The target is a PPOX class F420-dependent oxidoreductase of the TIGR03667 family, from Chloroflexota. The site spans strands, loops and helices, with hydrophobic side chains alongside charged ones.

Target sequence: MIDFTTKLGLRAQERLATEYVVWLITVDAHGSPQPRPVWFVWDGEAFVIYSQKTAKKLLHIARNPHVSLHFDGGPKGEDIQVFLGTAEIVENPTPTNENKAYTEKYHGGIIELGATDKSFAGEYSACIRVKPERLRSF

Starting minibinder, 84 residues: GMPKLTPSMSSEEKARLVMDRYNELASAAAAGDGAAAKELKEYRRAMFRFPAPLFDNIDRLGLLNDAGGSSSSDEDNEELKRLQ

Computed backbone of the complex, before any changes:
Amino acid sequence: MIDFTTKLGLRAQERLATEYVVWLITVDAHGSPQPRPVWFVWDGEAFVIYSQKTAKKLLHIARNPHVSLHFDGGPKGEDIQVFLGTAEIVENPTPTNENKAYTEKYHGGIIELGATDKSFAGEYSACIRVKPERLRSF
Amino acid sequence: GMPKLTPSMSSEEKARLVMDRYNELASAAAAGDGAAAKELKEYRRAMFRFPAPLFDNIDRLGLLNDAGGSSSSDEDNEELKRLQ
């Protein structure tokens, strides 16, 4: 259980609320780590990440649910949060356009991608939920 | 900067448009265009934050220089040296 009441835990919680992008690392069929940037919202307990159903990260998670997530640590590595946990692919997820937190955070980005909230929800219809089990921070 | 994307484009078309501009800048920078080299650095910083939802398409379509999962050839390493 992550203690979010410490100084480092409070900083991590601030970034969970404010960061636009997190790096999600999955493990491929060969056991190799595969990082990529993703949009996310923090629901108070877990990272909620939407994806196209055809994305390789879904195949990775289905085979091996162990993942890590981290934020950009700044130009000198001075602001470090690494989350370790297990990912699940959500059954019958709430679409992005019905997830108020997601829409509030990413509506501008969705428009910049040349999409609407509705079309994005239709295209990014898979949902990954990661409840972090450990936080490594300094 | 980042190209204008429209609702009529698929995510694959958007991924190609984004990467076509990247490659245009990279080619100009390799040819000695200092303004293109400066813009390319800014473009690279934006690619992993701004178009994150497009990353899976970019990767799947082989639009990254190292999309094969291993370091690419010495040719890529030499190109990076020339840009520095």
């Amino acid at each position: 259980m992550i203690d979010f009441t410490t100084k480092l835990g409070l900083r991590a919680q601030e970034r969970l609320a404010t960061e636009y992008v997190v790096w999600l690392i999955t493990v491929d069929a060969h056991g190799s780590p595969q990082p990529r940037p993703v949009w996310f919202v923090w629901d108070g307990e877990a990272f909620v990440i939407y994806s196209q159903k055809t994305a390789k990260k879904l195949l990775h998670i289905a085979r091996n649910p162990h993942v890590s997530l981290h934020f950009d640590g700044g130009p000198k590595g001075e602001d470090i949060q690494v989350f370790l946990g297990t990912a699940e692919i959500v059954e019958n997820p709430t679409p992005t356009n019905e997830n108020k937190a997601y829409t509030e955070k990413y509506h501008g980005g969705i428009i910049e991608l040349g999409a609407t909230d509705k079309s994005f929800a239709g295209e990014y219809s898979a949902c990954i939920r990661v409840k972090p089990e450990r936080l490594r921070s300094f | 900067g980042m190209p204008k994307l429209t609702p009529s484009m698929s995510s694959e078309e958007k991924a190609r448009l984004v990467m076509d501009r990247y490659n245009e800048l990279a080619s100009a920078a390799a040819a000695g265009d200092g303004a293109a080299a400066k813009e390319l650095k800014e473009y690279r910083r934006a690619m992993f934050r701004f178009p994150a939802p497009l990353f899976d398409n970019i990767d799947r379509l082989g639009l990254l220089n190292d999309a094969g999962g291993s370091s690419s050839s010495d040719e890529d390493n030499e190109e990076l040296k020339r840009l520095q």

The binder docks mainly through its second helix, where F48, A52, P53, L54 and F55 cover a surface including target W23, P37, W39 and L113. Nothing here is measured in a lab: the structures and effects are all computed predictions. Each candidate carries binder substitutions and is compared with the reference, the best design so far.

The first candidate, N to G at position 57, is predicted to weaken binding. Binder N57, in helix 2, hydrogen-bonds to target Q52. The glycine version cannot be placed reliably, but losing that side chain and loosening the helix are plausible causes.

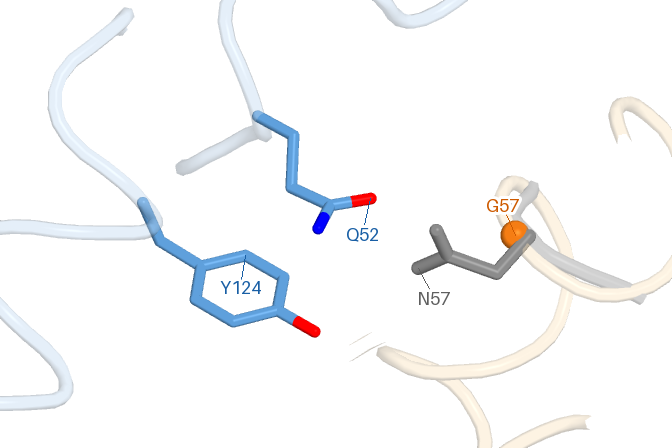
N to G at position 57, with the old residue gray, the new one orange, and target Q52 and Y124 blue. Here and below, any dashes link polar atoms that lie close in one sampled model; the text counts only contacts that most of the models share.

D to S at position 74 is predicted to be harmless. Neither side chain keeps a contact with the target from this spot in helix 3, and the reference stays.

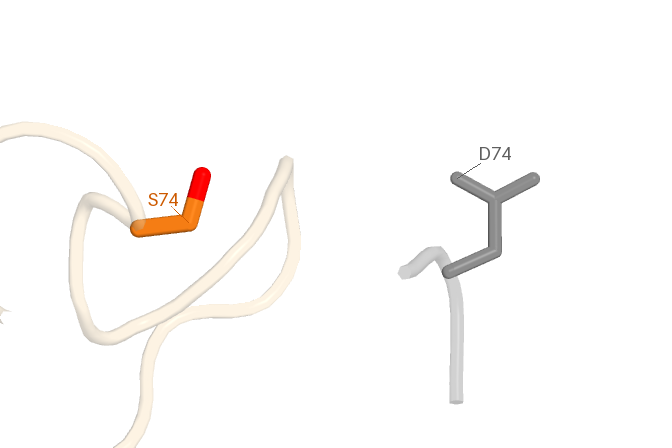
D to S at position 74, with the old binder overlaid on the new pose and no target residue nearby.

P to M at position 51 is predicted to strengthen binding greatly. Proline makes no lasting contact, whereas methionine rests against target L113. Binder F48 and F50 also reach target V21 and Y20, and binder D59 pairs with target K56. Better hydrophobic coverage and removing a proline from helix 2 may both contribute. This becomes the reference.

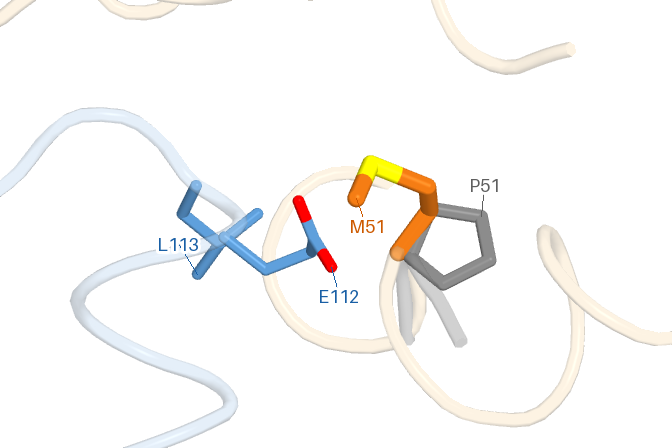
P to M at position 51, beside target E112 and L113.

Combining T to D at position 6, F to N at position 50 and N to A at position 77 is expected to make little difference. Binder N50 trades the ring's packing against target Y20 and E112 for a hydrogen bond to E112, while the salt bridge to target K56 drops out. Position 6 still only grazes target G114, and position 77 stays unengaged. The candidate is not kept.

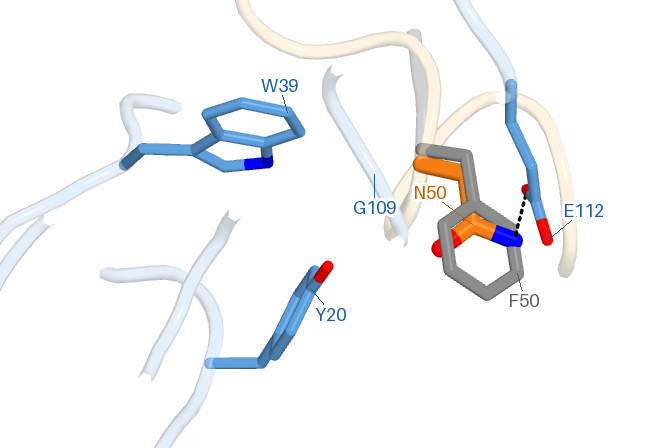
F to N at position 50, among target Y20, W39, G109 and E112.

F to M at position 50, A to L at position 52 and L to I at position 80 are together expected to hurt badly. No reliable bound arrangement emerges. Binder A52 sits against target P37 and V38, so leucine may be too bulky there, though its effect is not separated from the others.

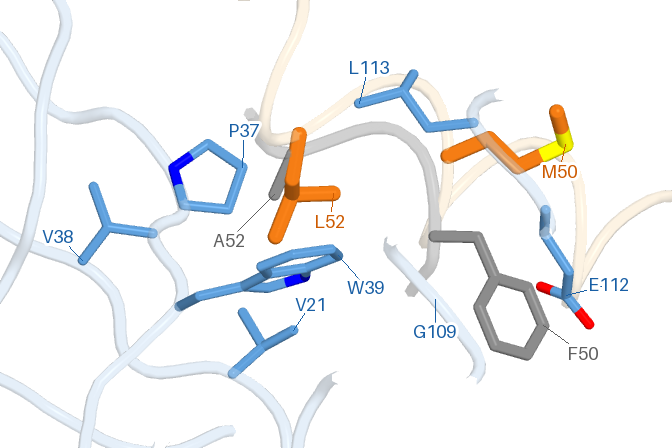
A to L at position 52 and F to M at position 50, near target P37, V38 and E112.

A candidate with L to A at position 5, A to V at position 52 and F to M at position 55 is predicted to bind more weakly. Valine extends its reach to target V21 and W39, but binder A5 only brushes target L113 and G114, and M55 loses the ring's snug fit against target R36 and P37. Binder F48 also leaves target V21 and W23. The lost packing seems to outweigh new hydrogen bonds elsewhere.

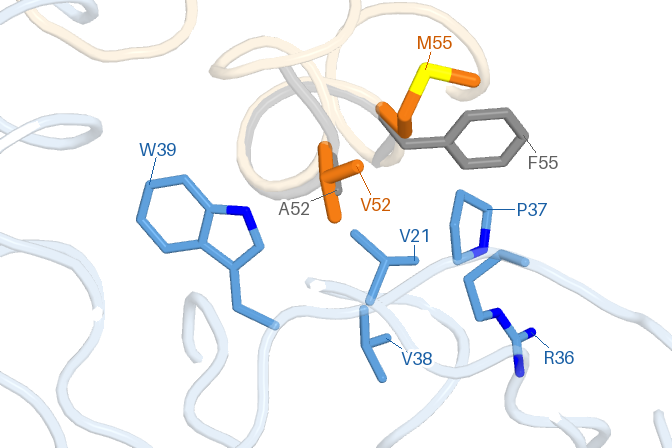
A to V at position 52 and F to M at position 55, with target V21, R36, P37, V38 and W39.

N to T at position 57 leaves predicted binding about level. Threonine's hydroxyl can stand in for the amide, and the hydrogen bond to target Q52 survives. The reference is unchanged.

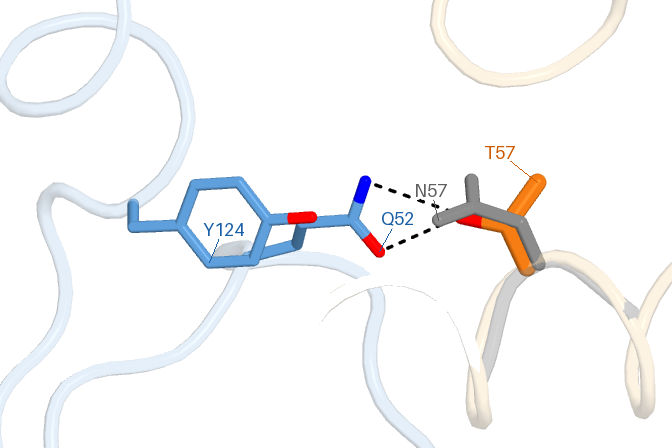
N to T at position 57, next to target Q52 and Y124.

Together, S to D at position 11, F to Y at position 48 and R to W at position 49 are predicted to be harmful. In helix 1, aspartate puts a negative charge beside target E123, formerly a hydrogen-bond partner of the serine. Tyrosine loses target W23 and P37, while tryptophan reaches target Y106 and G109 but gives up a backbone hydrogen bond to W39. Binder M51 also leaves target L113. Any of these could contribute.

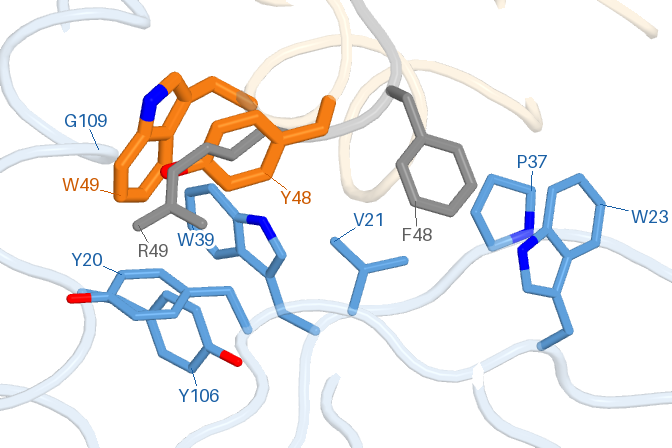
R to W at position 49 and F to Y at position 48, near target Y20, V21, W23 and Y106.

F to I at position 48, F to N at position 50 and N to T at position 57 are jointly expected to help. Isoleucine keeps target W23 and P37 but drops V21, asparagine only skims the area around target Y20 and E112, and threonine retains the bond to target Q52. These contacts do not explain the gain. All three substitutions enter the reference.

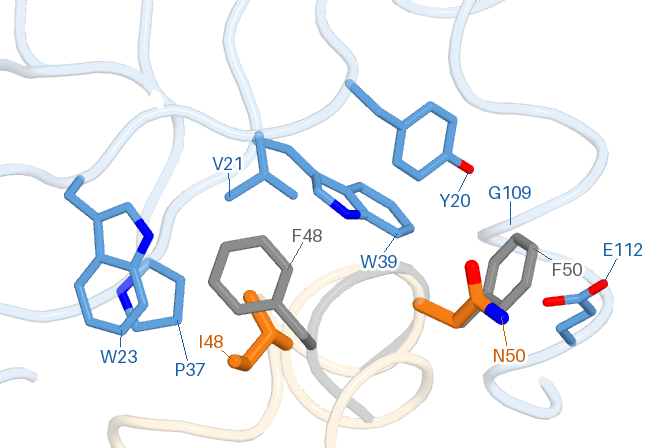
F to N at position 50 and F to I at position 48, with target Y20, W23, P37 and E112.

With S to P at position 11, R to A at position 49 and D to E at position 56, predicted binding weakens sharply. Proline touches target E123 without serine's hydrogen bond, while alanine preserves arginine's contacts. The longer E56 keeps target K57 and adds a salt bridge to R36, but leaves A55, and binder D59 loses target K56. No single cause is clear.

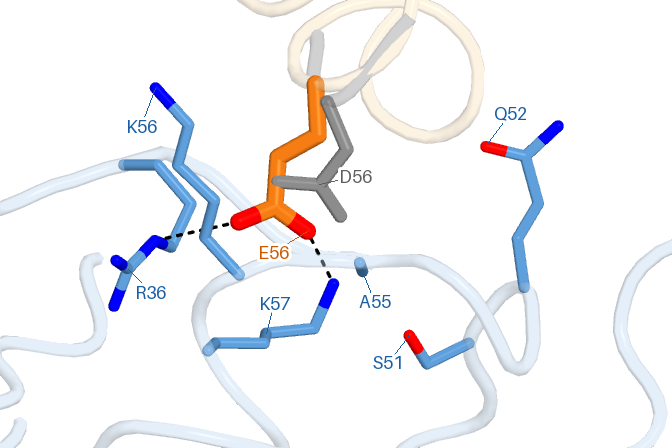
D to E at position 56, among target R36, A55, K56 and K57.

E to D at position 75 is predicted to be neutral. Either acid in helix 3 lies against target H30 and hydrogen-bonds to it. Binder S72 picks up target D28 and H30 without evident benefit, so the reference keeps glutamate.

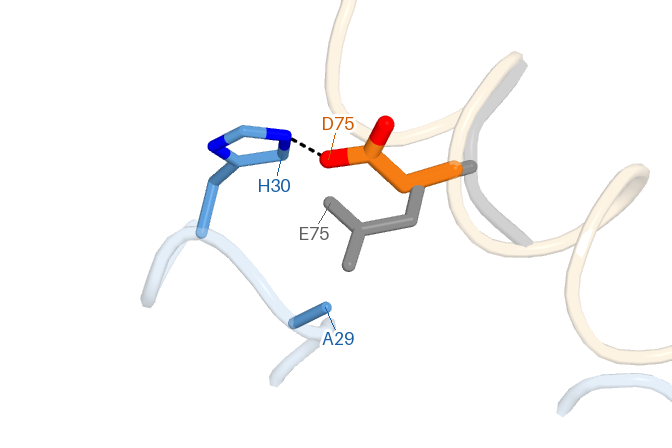
E to D at position 75, beside target A29 and H30.

D to W at position 56 is expected to hurt. Tryptophan spreads over target Q52, T54, A55 and K56 and hydrogen-bonds to T54, but aspartate's salt bridge to target K57 disappears, as does that between binder D59 and target K56. Near these lysines, charge pairing seems worth more than added surface.

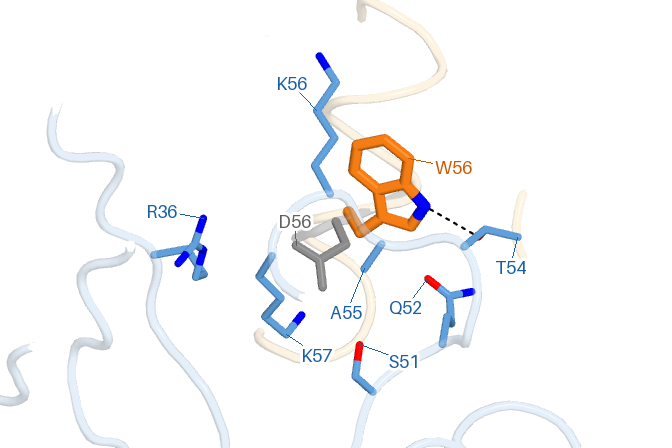
D to W at position 56, with target Q52, T54, A55, K56 and K57.

Weaker binding is predicted for I to G at position 48. Glycine cannot replace isoleucine's packing against target W23 and P37, and neighbouring binder R49 loses its backbone hydrogen bond to target W39. A hydrophobic side chain here probably helps seat this stretch of helix.

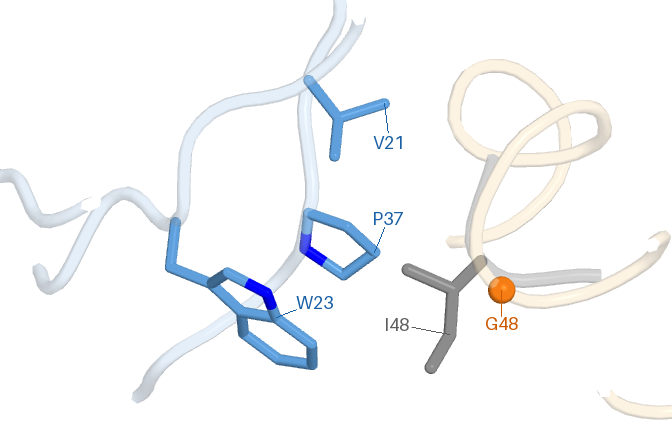
I to G at position 48, near target V21, W23 and P37.

I to M at position 58, S to D at position 73 and N to D at position 77 are collectively predicted to be harmless. Position 58 has no stable target contact either way. Both aspartates turn hydrogen bonds with target K56 into salt bridges, but binder D73 also approaches target D28, where repulsion may offset the attraction. The reference stands.

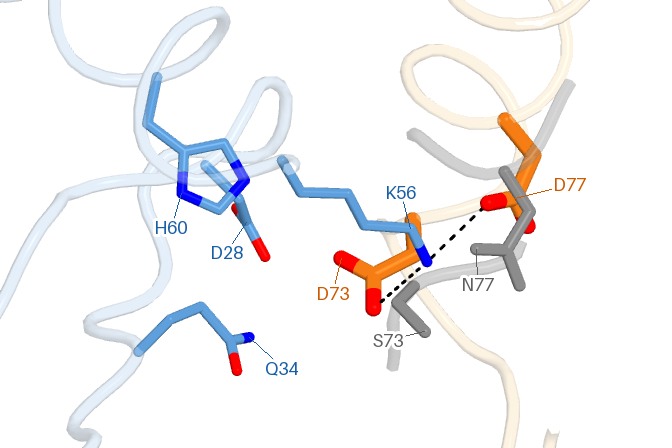
S to D at position 73 and N to D at position 77, with target D28, Q34, K56 and H60.

For A to S at position 52, N to S at position 65 and S to D at position 73, little change is expected. Serine is small and fits against target P37 and V38 as alanine does. In the binder's loop, position 65 remains unengaged and D73 again forms a salt bridge to target K56. None is carried forward.

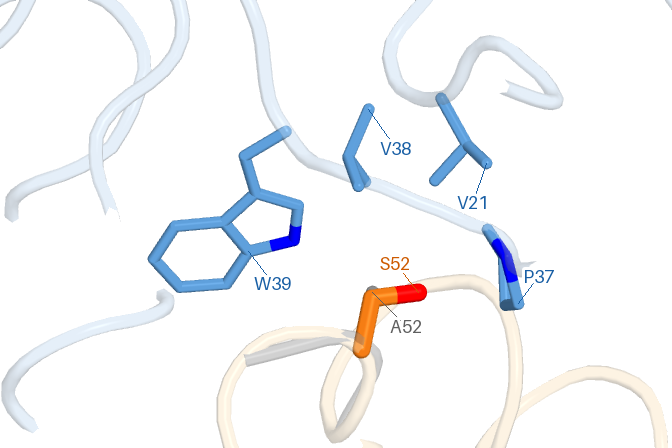
A to S at position 52, beside target V21, P37, V38 and W39.

D to E at position 59 is predicted to be helpful. Aspartate pairs with target K56, whereas glutamate lies along target R36, forms a salt bridge with it, and holds K56 through a backbone hydrogen bond. Binder D56 also gains hydrogen bonds to target S51 and the Q52 backbone. The extra methylene plausibly supplies the reach, and this candidate becomes the reference.

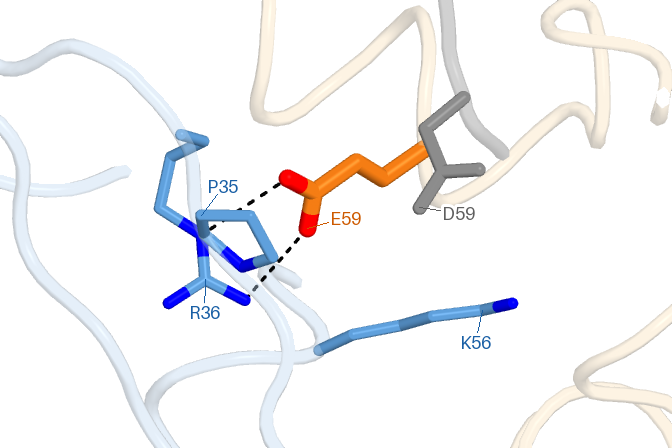
D to E at position 59, with target P35, R36 and K56.

On its own, S to P at position 11 has essentially no predicted effect and is not adopted. Packing against target E123 replaces the hydrogen bond. This suggests that the earlier loss involving this proline owes more to position 49, position 56 or the combination, although the reference has since changed.

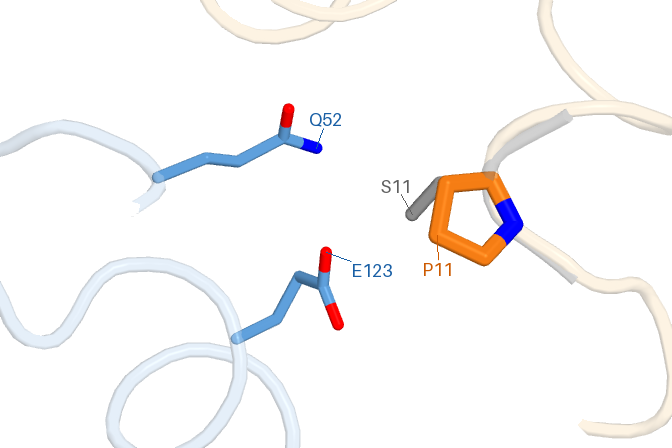
S to P at position 11, near target Q52 and E123.

L to E at position 5 is predicted to be very harmful. Leucine in the binder's N-terminal loop covers target L113, while glutamate finds no lasting partner. Binder K14 moves against target L113, but binder P7 and K14 lose contacts with target G114, and binder M51 leaves target E112. A charge probably suits this hydrophobic spot poorly and unsettles the loop.

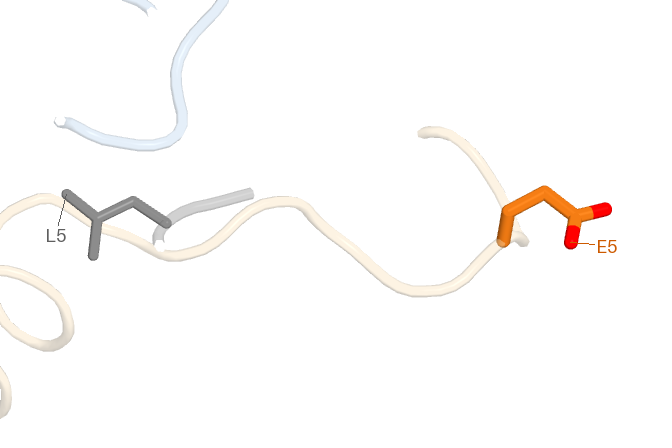
L to E at position 5, with the old binder overlaid on the new pose and no target residue close enough to show.

The best design overall carries I48, N50, M51, T57 and E59, and is predicted to bind far better than the start: GMPKLTPSMSSEEKARLVMDRYNELASAAAAGDGAAAKELKEYRRAMIRNMAPLFDTIERLGLLNDAGGSSSSDEDNEELKRLQ

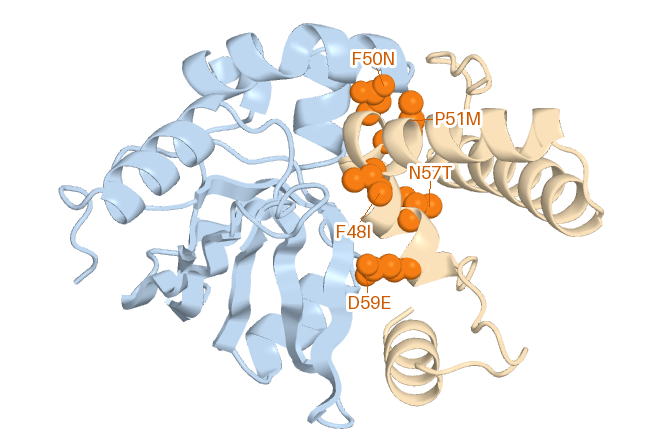
The final complex, with the target pale blue, the binder pale orange and side chains that differ from the start as orange spheres.

For this target, the predictions favor hydrophobic cover over L113, supplied by binder L5, M51, L54 and P53, the last also nestling against target W39, F120 and Y124. Methionine at 51 and leucine at 5 have the strongest support from single substitutions. Around target W23 and P37, they favor a hydrophobic residue such as isoleucine at 48 and, on evidence from combined substitutions only, alanine or serine at 52 and phenylalanine at 55.

On the polar side, they favor aspartate at 56 facing target K57, glutamate at 59 reaching target R36, and asparagine or threonine at 57 for target Q52. Added salt bridges from helix 3 and the loop before it bring no clear predicted gain. The things to avoid are glycine at 48 or 57, glutamate at 5, tryptophan at 56 and, more tentatively, bulk at 52 or an acid beside target E123.